Scientist: Our binder covers a patch of strands and neighbouring loops on ZipA, a bacterial cell division protein from Pseudomonadota.

The target sequence is: MAQEFKAPDMIVTVRLTGRGSATFGGESLLLALQAEGLRHGQFGIFHRHDSADEAQVLFSVASLAEPGSFDLSSMSAMRFPGVSIFLTIPGPRDALTAFDAMLSTAHALATSLDGELLDEHGSRLSIQRERFLREEVIQLRHRRPAS

The starting minibinder is: NEELEDLIAFMRKVIRRFRRSIAAGDVNAGTSFILRFLIRLFKKGYAQFAKKVEESGDEEDEELLEIAEELIEEAEEILEEMRRRRRR

Here is the predicted structure of the unmutated complex.
């Protein structure tokens, strides 16, 4: 069922990479994504669906390697330099709830895969940077453009 | 139509962001995929509004649709530029 489009105000992106020049094994990456409740789907990337409405996507995960999507038939035999984890605001859930869910998943993946989280600019995603991003999401929630 | 104006404003913000990515050399496949994903959202929004505007016939909204179409084309040009820069 097609959902009525609403233009996003913001896109939030973090990256998960191996430490240094390390890469992730594709089987390990696939298992980690699945353990975090992500499913491969639209556009050939992984999505976390809203538990209340499975048609809605909370956030998504794309490959940092060309072409950005994942081919499940070959993924287990490949290695990956990392992934981008992203969402748009507004989405199907409260923006802060969605942001917190995405960051929780990002941290779980980093732990499981022994990787590093980076911000959208490629700098280390410090706790201070996470708090700054969270405050931006909070400020966006309080802004209400006329509709 | 405020919703269509919101889409246009978001498209412009995205275009500016990804032009900065190109300038900074951030053209990897993951960054490009995010832009490709956003272009699909732009096109979905465009199609929905085009249908509503066709039904209403509002001339101002027709002009906004033309702007949105041009911005989609600009976003696609940025995406292709990122791909070219990834090739050595």
């Amino acid at each position: 069922m097609a959902q009525e489009f609403k233009a996003p105000d913001m896109i939030v992106t973090v990256r998960l990479t191996g430490r240094g020049s390390a890469t992730f094994g594709g089987e390990s990456l696939l298992l980690a994504l699945q353990a975090e409740g992500l499913r491969h789907g639209q556009f050939g990337i992984f999505h976390r669906h809203d538990s209340a409405d499975e048609a809605q996507v909370l956030f998504s995960v794309a490959s940092l390697a060309e072409p950005g999507s994942f081919d499940l038939s070959s993924m287990s035999a490949m290695r990956f330099p990392g992934v981008s984890i992203f969402l748009t605001i507004p989405g199907p859930r409260d923006a802060l709830t969605a942001f917190d869910a995405m960051l929780s998943t990002a941290h779980a993946l980093a732990t499981s895969l022994d990787g590093e989280l980076l911000d959208e600019h490629g700098s280390r995603l410090s706790i201070q940077r996470e708090r700054f991003l969270r405050e931006e999401v909070i400020q966006l929630r309080h802004r209400r453009p006329a509709s | 139509n405020e919703e269509l104006e919101d889409l246009i404003a978001f498209m412009r913000k995205v275009i500016r962001r990804f032009r900065r990515s190109i300038a900074a050399g951030d053209v990897n496949a993951g960054t490009s995929f995010i832009l490709r994903f956003l272009i699909r959202l732009f096109k979905k929004g465009y199609a929905q509004f085009a249908k509503k505007v066709e039904e209403s016939g509002d001339e101002e909204d027709e002009e906004l649709l033309e702007i949105a179409e041009e911005l989609i084309e600009e976003a696609e040009e940025i995406l292709e530029e990122m791909r070219r820069r990834r090739r050595r």

What is that surface like?

Colleague: It mixes hydrophobic target residues, such as Phe5, Phe43 and Phe86, with charged ones, such as Arg15 and Glu120. The binder meets it mainly with its first two helices. Every structure and binding change here is computed by a model, with nothing measured.

Scientist: The binder's Phe10, in helix 1, rests against the target's Pro8, Asp9 and Met10. Is F10Y predicted to bind more weakly than the starting design, or more strongly?

Colleague: More weakly, most likely. The model cannot place this design with confidence, so the contacts offer no explanation. Perhaps the site has no room for an added hydroxyl.

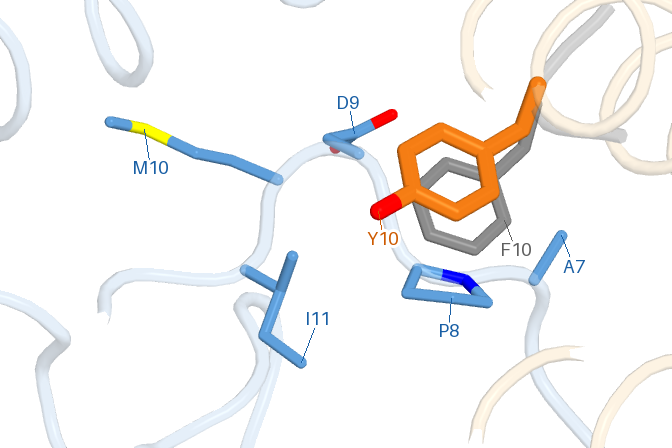
F10Y near the target's Pro8, Asp9 and Met10, with the old side chain gray, the new one orange and target residues blue. Throughout, dashed lines are the polar contacts of just the one model drawn; a bond that most other predictions lack is treated as absent in the text.

Scientist: The binder's Ala29, in helix 2, touches the target's Ala65 and Glu66. Does predicted binding survive A29G intact?

Colleague: Yes, and it is predicted to improve, making this the current lead. The binder's Gly29 and Gly30 both form backbone hydrogen bonds with the backbone of the target's Leu64, and its Arg17 gains a hydrogen bond to the target's Thr13. Removing the methyl group probably lets the main chains approach closely.

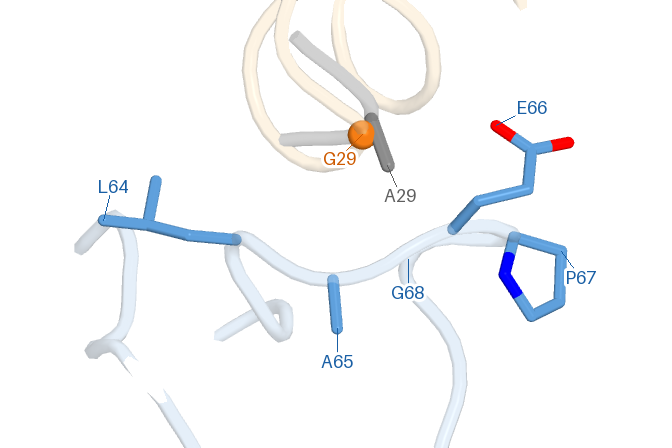
A29G beside the target's Leu64, Ala65 and Glu66.

Scientist: In the binder, Ser21 of helix 1 has no lasting target contact, while Phe37 of helix 2 lies against the target's Phe43 and Phe86. Which word fits S21H/F37Y, stronger or weaker?

Colleague: Stronger, by prediction, and both substitutions join the current lead. His21 grazes the target's Arg15, Glu120 and His121, while Tyr37 keeps the same aromatic partners. Histidine's longer reach or tyrosine's hydroxyl might help, but neither can be credited alone.

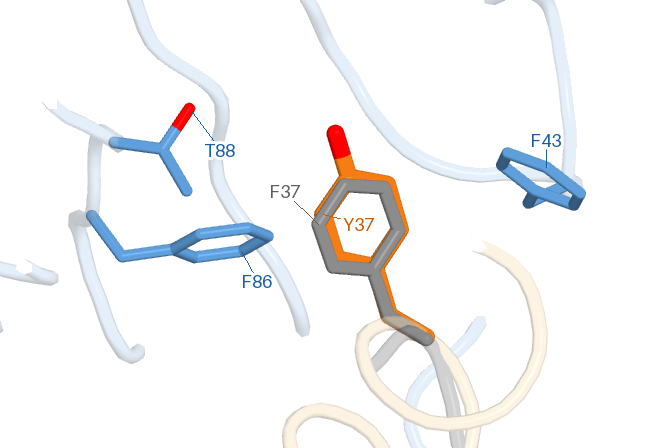
F37Y with the target's Phe43, Phe86 and Thr88.

Scientist: In that lead, the binder's Phe10 contacts the target's Pro8 and Asp9. What does F10I do to the computed strength of the complex?

Colleague: It weakens it greatly in the prediction, and no reliable arrangement emerges. Isoleucine is hydrophobic too, but its shorter, branched side chain may be a poor replacement for a flat ring.

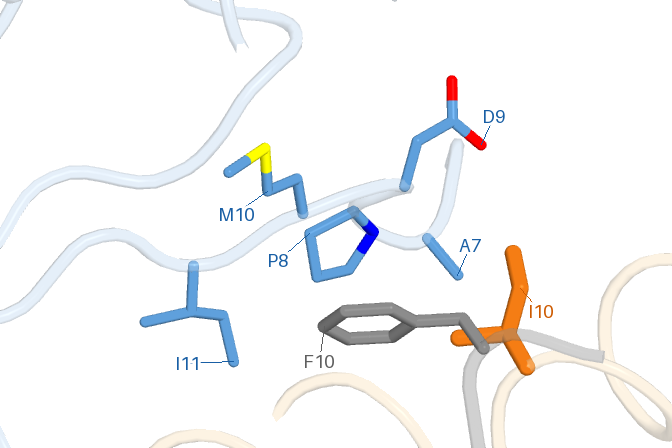
F10I alongside the target's Ala7 through Ile11.

Scientist: The binder's Leu41, in helix 2, leans on the target's Phe5. With L41I, should we expect an improvement?

Colleague: Yes, improvement is expected, and this becomes the current lead. Ile41 reaches the target's Pro8 as well as Phe5. The binder's Phe49 also meets Phe5, although its Gln48 loses contact with the target's Glu4. Branching nearer the backbone seems to fit this loop better.

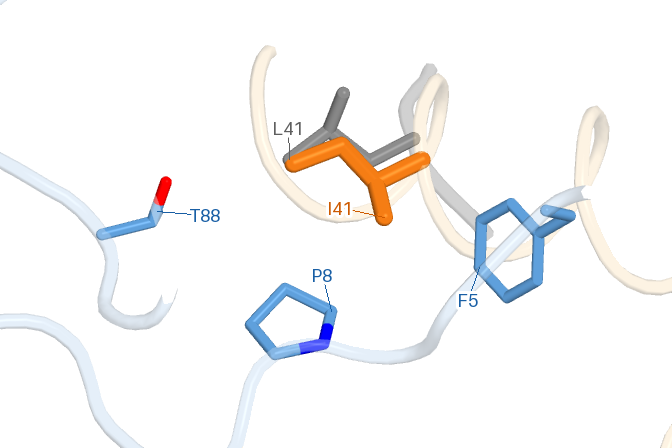
L41I with the target's Phe5, Pro8 and Thr88.

Scientist: The binder's Lys52, farther along helix 2, only brushes the target's Glu4. Is K52H expected to bind more weakly than the current lead, or more strongly?

Colleague: Probably neither; they come out roughly equal, so the lead stays. His52 makes no persistent target contact, and the binder's Arg17 no longer nestles against the target's Glu120. The lysine was apparently contributing little.

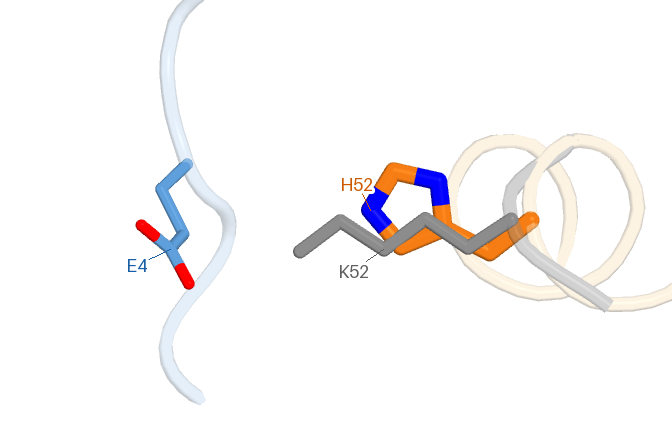
K52H near the target's Glu4.

Scientist: The binder's Phe10 lies along the target's Pro8, Asp9 and Met10, and its Arg40, in helix 2, touches the target's Phe43. Does modelled binding survive F10T/R40F intact?

Colleague: No, predicted binding falls sharply. Thr10 touches Pro8 and hydrogen-bonds to its backbone, but leaves Asp9 and Met10. Phe40 still meets Phe43. Given the earlier substitutions at position 10, I suspect the missing ring, though this pair cannot separate the effects.

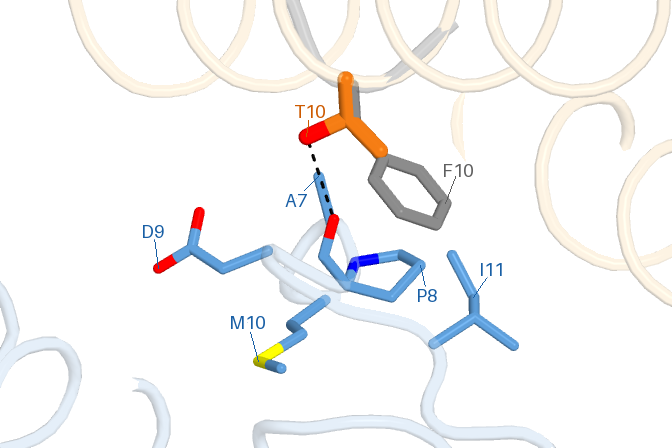
F10T alongside the target's Ala7 through Ile11.

Scientist: The binder's Ile34, in helix 2, sits against the target's Phe86. Is I34S stronger or weaker?

Colleague: Much weaker, the model says. Ser34 has no consistent partner, and several contacts elsewhere disappear, including the binder's Phe33 with the target's Ser69. A small polar side chain probably leaves a gap over this hydrophobic part of the strands.

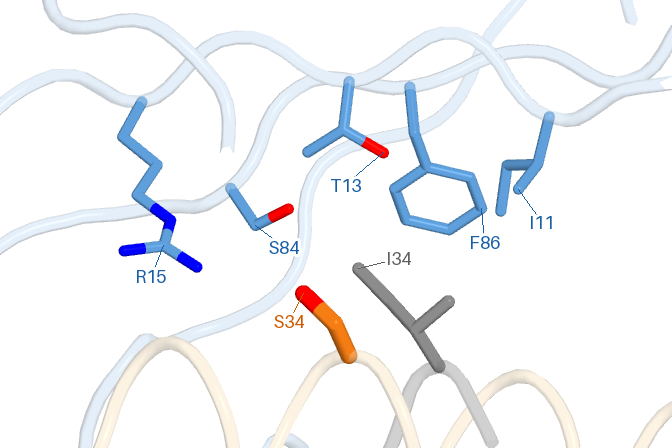
I34S facing the target's Ile11, Thr13 and Phe86.

Scientist: Back at the binder's Lys52, with its glancing contact to the target's Glu4, what does K52M do to the complex?

Colleague: Nothing notable is predicted, and the lead is unchanged. Like histidine, methionine finds no regular partner. Giving up the positive charge seems to cost little at this edge.

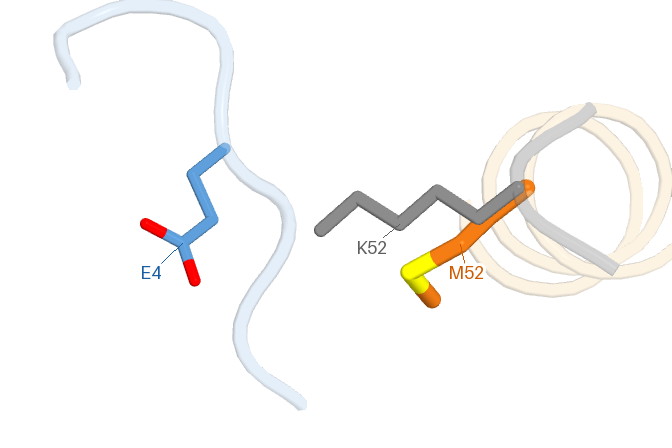
K52M near the target's Glu4.

Scientist: The binder's loop residue Asn28 skims the target's Arg15 and Leu64, and its Ile41 contacts the target's Phe5 and Pro8. Should we expect N28L/I41L to improve things?

Colleague: No, expect a decline. Leu28 settles against Leu64, but Leu41 misses Pro8, and the binder's Phe49 lets go of Phe5. Undoing the favorable L41I could account for the drop, so the effect of N28L itself is unknown.

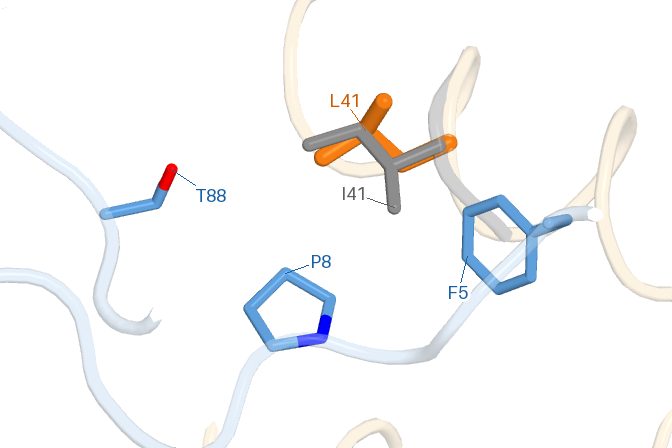
I41L with the target's Phe5, Pro8 and Thr88.

Scientist: Is F10N, replacing the binder's ring beside the target's Pro8, Asp9 and Met10, predicted to bind more weakly or more strongly?

Colleague: Far more weakly, most likely. Asn10 touches the target's Ala7 and hydrogen-bonds to the backbone of Ala7 and Pro8, while the binder's Lys44 and Gln48 stop resting on the target's Phe5. Those polar bonds apparently cannot replace the ring's broad contact.

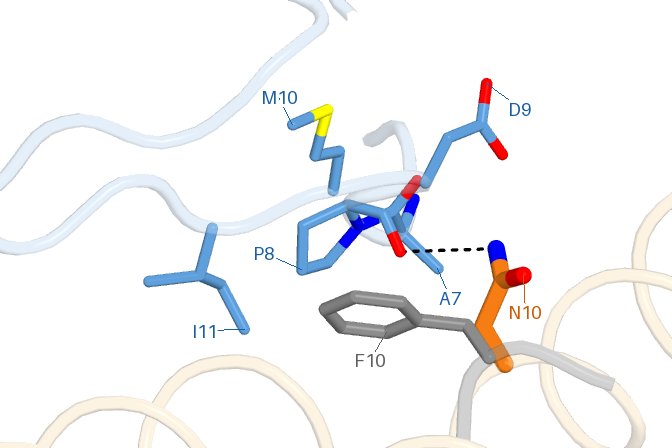
F10N alongside the target's Ala7 through Ile11.

Scientist: The binder's Phe49, in helix 2, touches the target's Phe5. Does computed binding survive F49Y intact?

Colleague: Yes, it is predicted to stay about the same, so the lead keeps phenylalanine. Tyr49 also meets Phe5, suggesting that the ring makes the contact and the hydroxyl is simply tolerated.

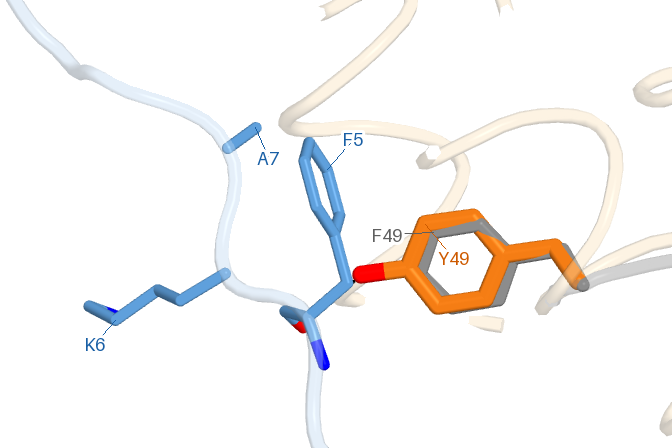
F49Y with the target's Phe5, Lys6 and Ala7.

Scientist: F10I comes up again, now with Ile41 in the binder and Phe10 touching the target's Pro8, Asp9 and Met10. Stronger or weaker?

Colleague: Far weaker in the model. Ile10 contacts the target's Ala7 and Pro8 but misses Asp9 and Met10, and the binder's Ile41 loses Pro8. Since tyrosine also fared worse, the site seems to favor phenylalanine's particular size and shape.

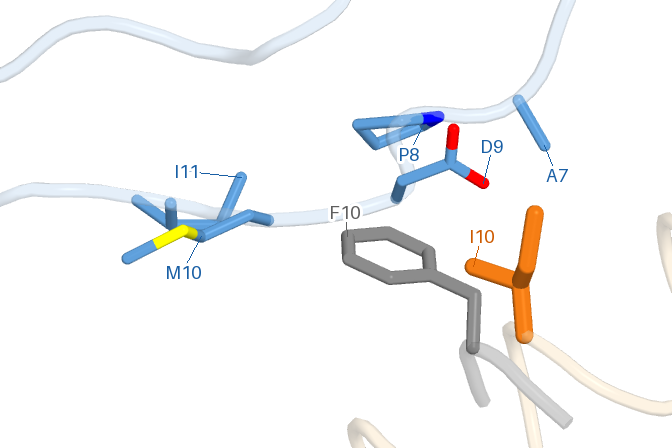
F10I alongside the target's Ala7 through Ile11.

Scientist: The binder's Gly29 shares a backbone hydrogen bond with the target's Leu64. What does G29S do to the modelled strength of the complex?

Colleague: The predicted complex weakens greatly. Ser29 touches and hydrogen-bonds to the target's Glu66, but the bond to Leu64 is gone. Its side chain probably holds the backbones apart.

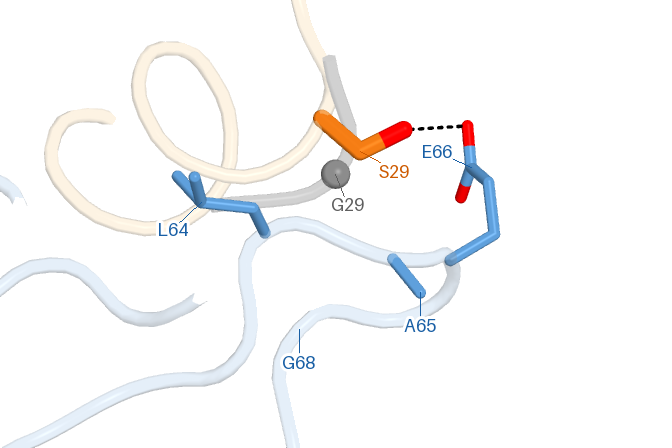
G29S beside the target's Leu64, Ala65 and Glu66.

Scientist: And with G29A, at that same binder glycine bonded to the target's Leu64, should we expect improvement?

Colleague: No, a decline is expected, though smaller than with serine. Ala29 touches the target's Glu66, and neither it nor the binder's Gly30 bonds to Leu64. Even a methyl group appears to obstruct the approach.

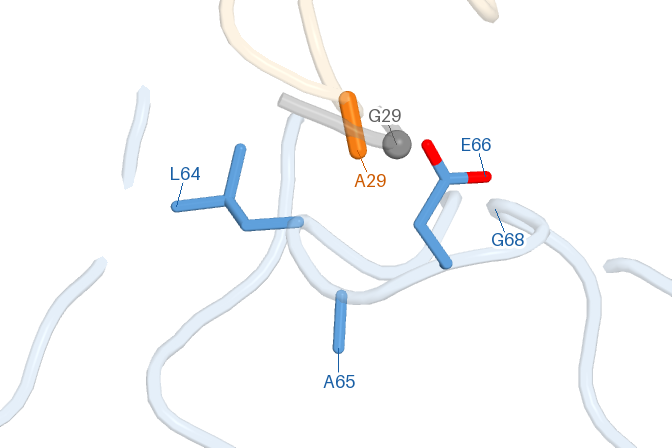
G29A beside the target's Leu64, Ala65 and Glu66.

Scientist: The binder's Asp26, in the loop before helix 2, forms a salt bridge with the target's Arg15. Is D26P expected to bind more weakly or more strongly?

Colleague: Much more weakly, by prediction. Pro26 has no stable target contact. Losing the charge pair is the likely cause, although proline's rigid backbone could also reshape the loop.

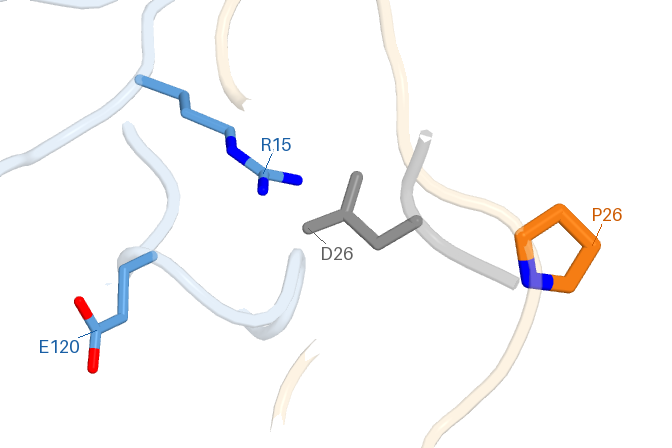
D26P near the target's Arg15 and Glu120.

Scientist: The binder's Arg17, in helix 1, hydrogen-bonds to the backbone of the target's Ile11 and lies against its Glu120 in a salt bridge. Does predicted binding survive R17H intact?

Colleague: No, the model shows a large loss. His17 still touches and hydrogen-bonds to Glu120, but the salt bridge and the Ile11 bond disappear. Shorter and mostly uncharged, histidine probably cannot serve both partners.

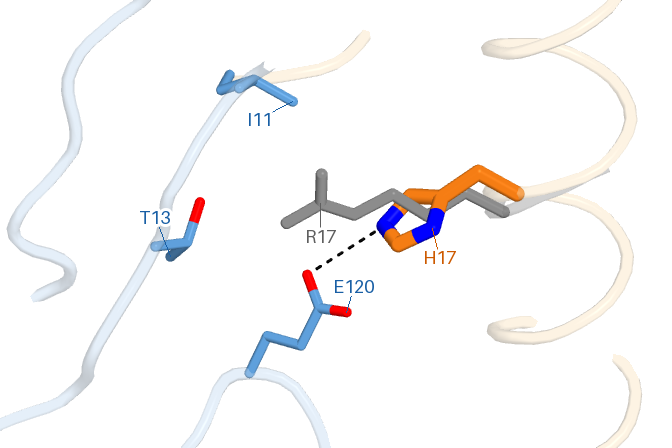
R17H with the target's Ile11, Thr13 and Glu120.

Scientist: The binder's Phe33, in helix 2, contacts the target's Ile45, Ala62, Gly68 and Ser69. Is F33M stronger or weaker?

Colleague: Stronger, as modelled, so it becomes the current lead. Met33 keeps those partners and adds the target's Phe43. The binder's Arg36 also reaches Phe43 and its Arg86 meets the target's Glu66, although its Gly30 loses the bond to Leu64. A flexible side chain may follow this surface better than a rigid ring.

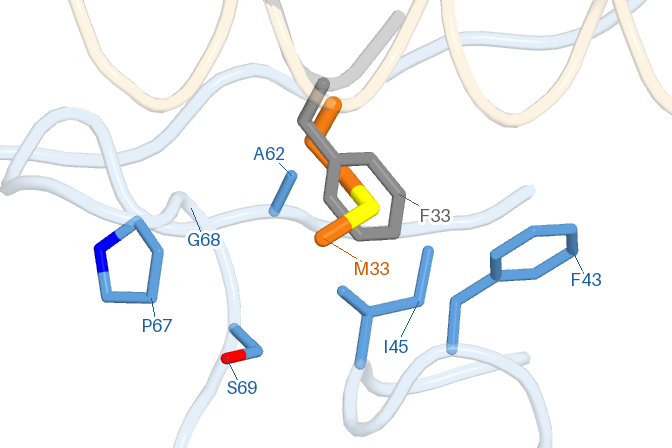
F33M among the target's Phe43, Ile45, Ala62, Gly68 and Ser69.

Scientist: Which design is best overall?

Colleague: That one, carrying S21H/A29G/F33M/F37Y/L41I. It is predicted to bind far better than the start, with a confidently modelled interface.

Its sequence is: NEELEDLIAFMRKVIRRFRRHIAAGDVNGGTSMILRYLIRIFKKGYAQFAKKVEESGDEEDEELLEIAEELIEEAEEILEEMRRRRRR

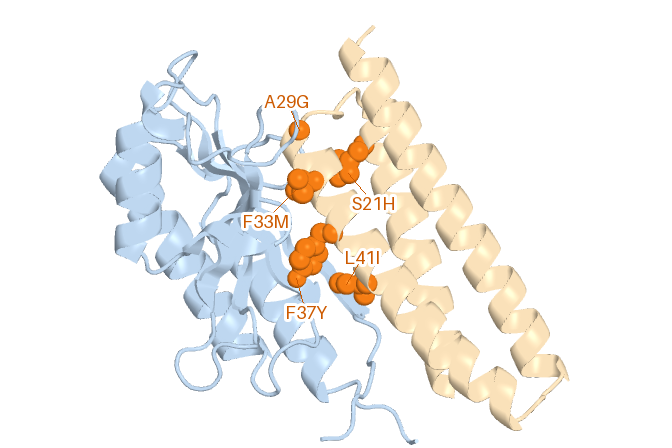
The final complex, with the target pale blue, the binder pale orange and side chains that differ from the start as orange spheres.

Scientist: So what does this target want from a binder?

Colleague: The predictions favor closely fitted hydrophobic side chains: the binder's Phe10 along the target's Pro8 and Asp9, flexible Met33 by Phe43 and Ile45, Ile34 on Phe86, and branched Ile41 against Phe5 and Pro8. They favor glycine at binder position 29, so the backbone can reach the target's Leu64. They also favor complementary charges, with the binder's Arg17 facing Glu120 and its Asp26 facing Arg15. Binder residues His21 and Tyr37 are supported only as a pair, while position 49 accepts either ring tried and position 52 looks tolerant.

The changes to avoid, on these predictions, are replacing the binder's Phe10, adding a side chain at 29, making 34 small and polar, and breaking the salt bridges at 17 or 26. A new hydrogen bond does not appear to repay the loss of a good fit.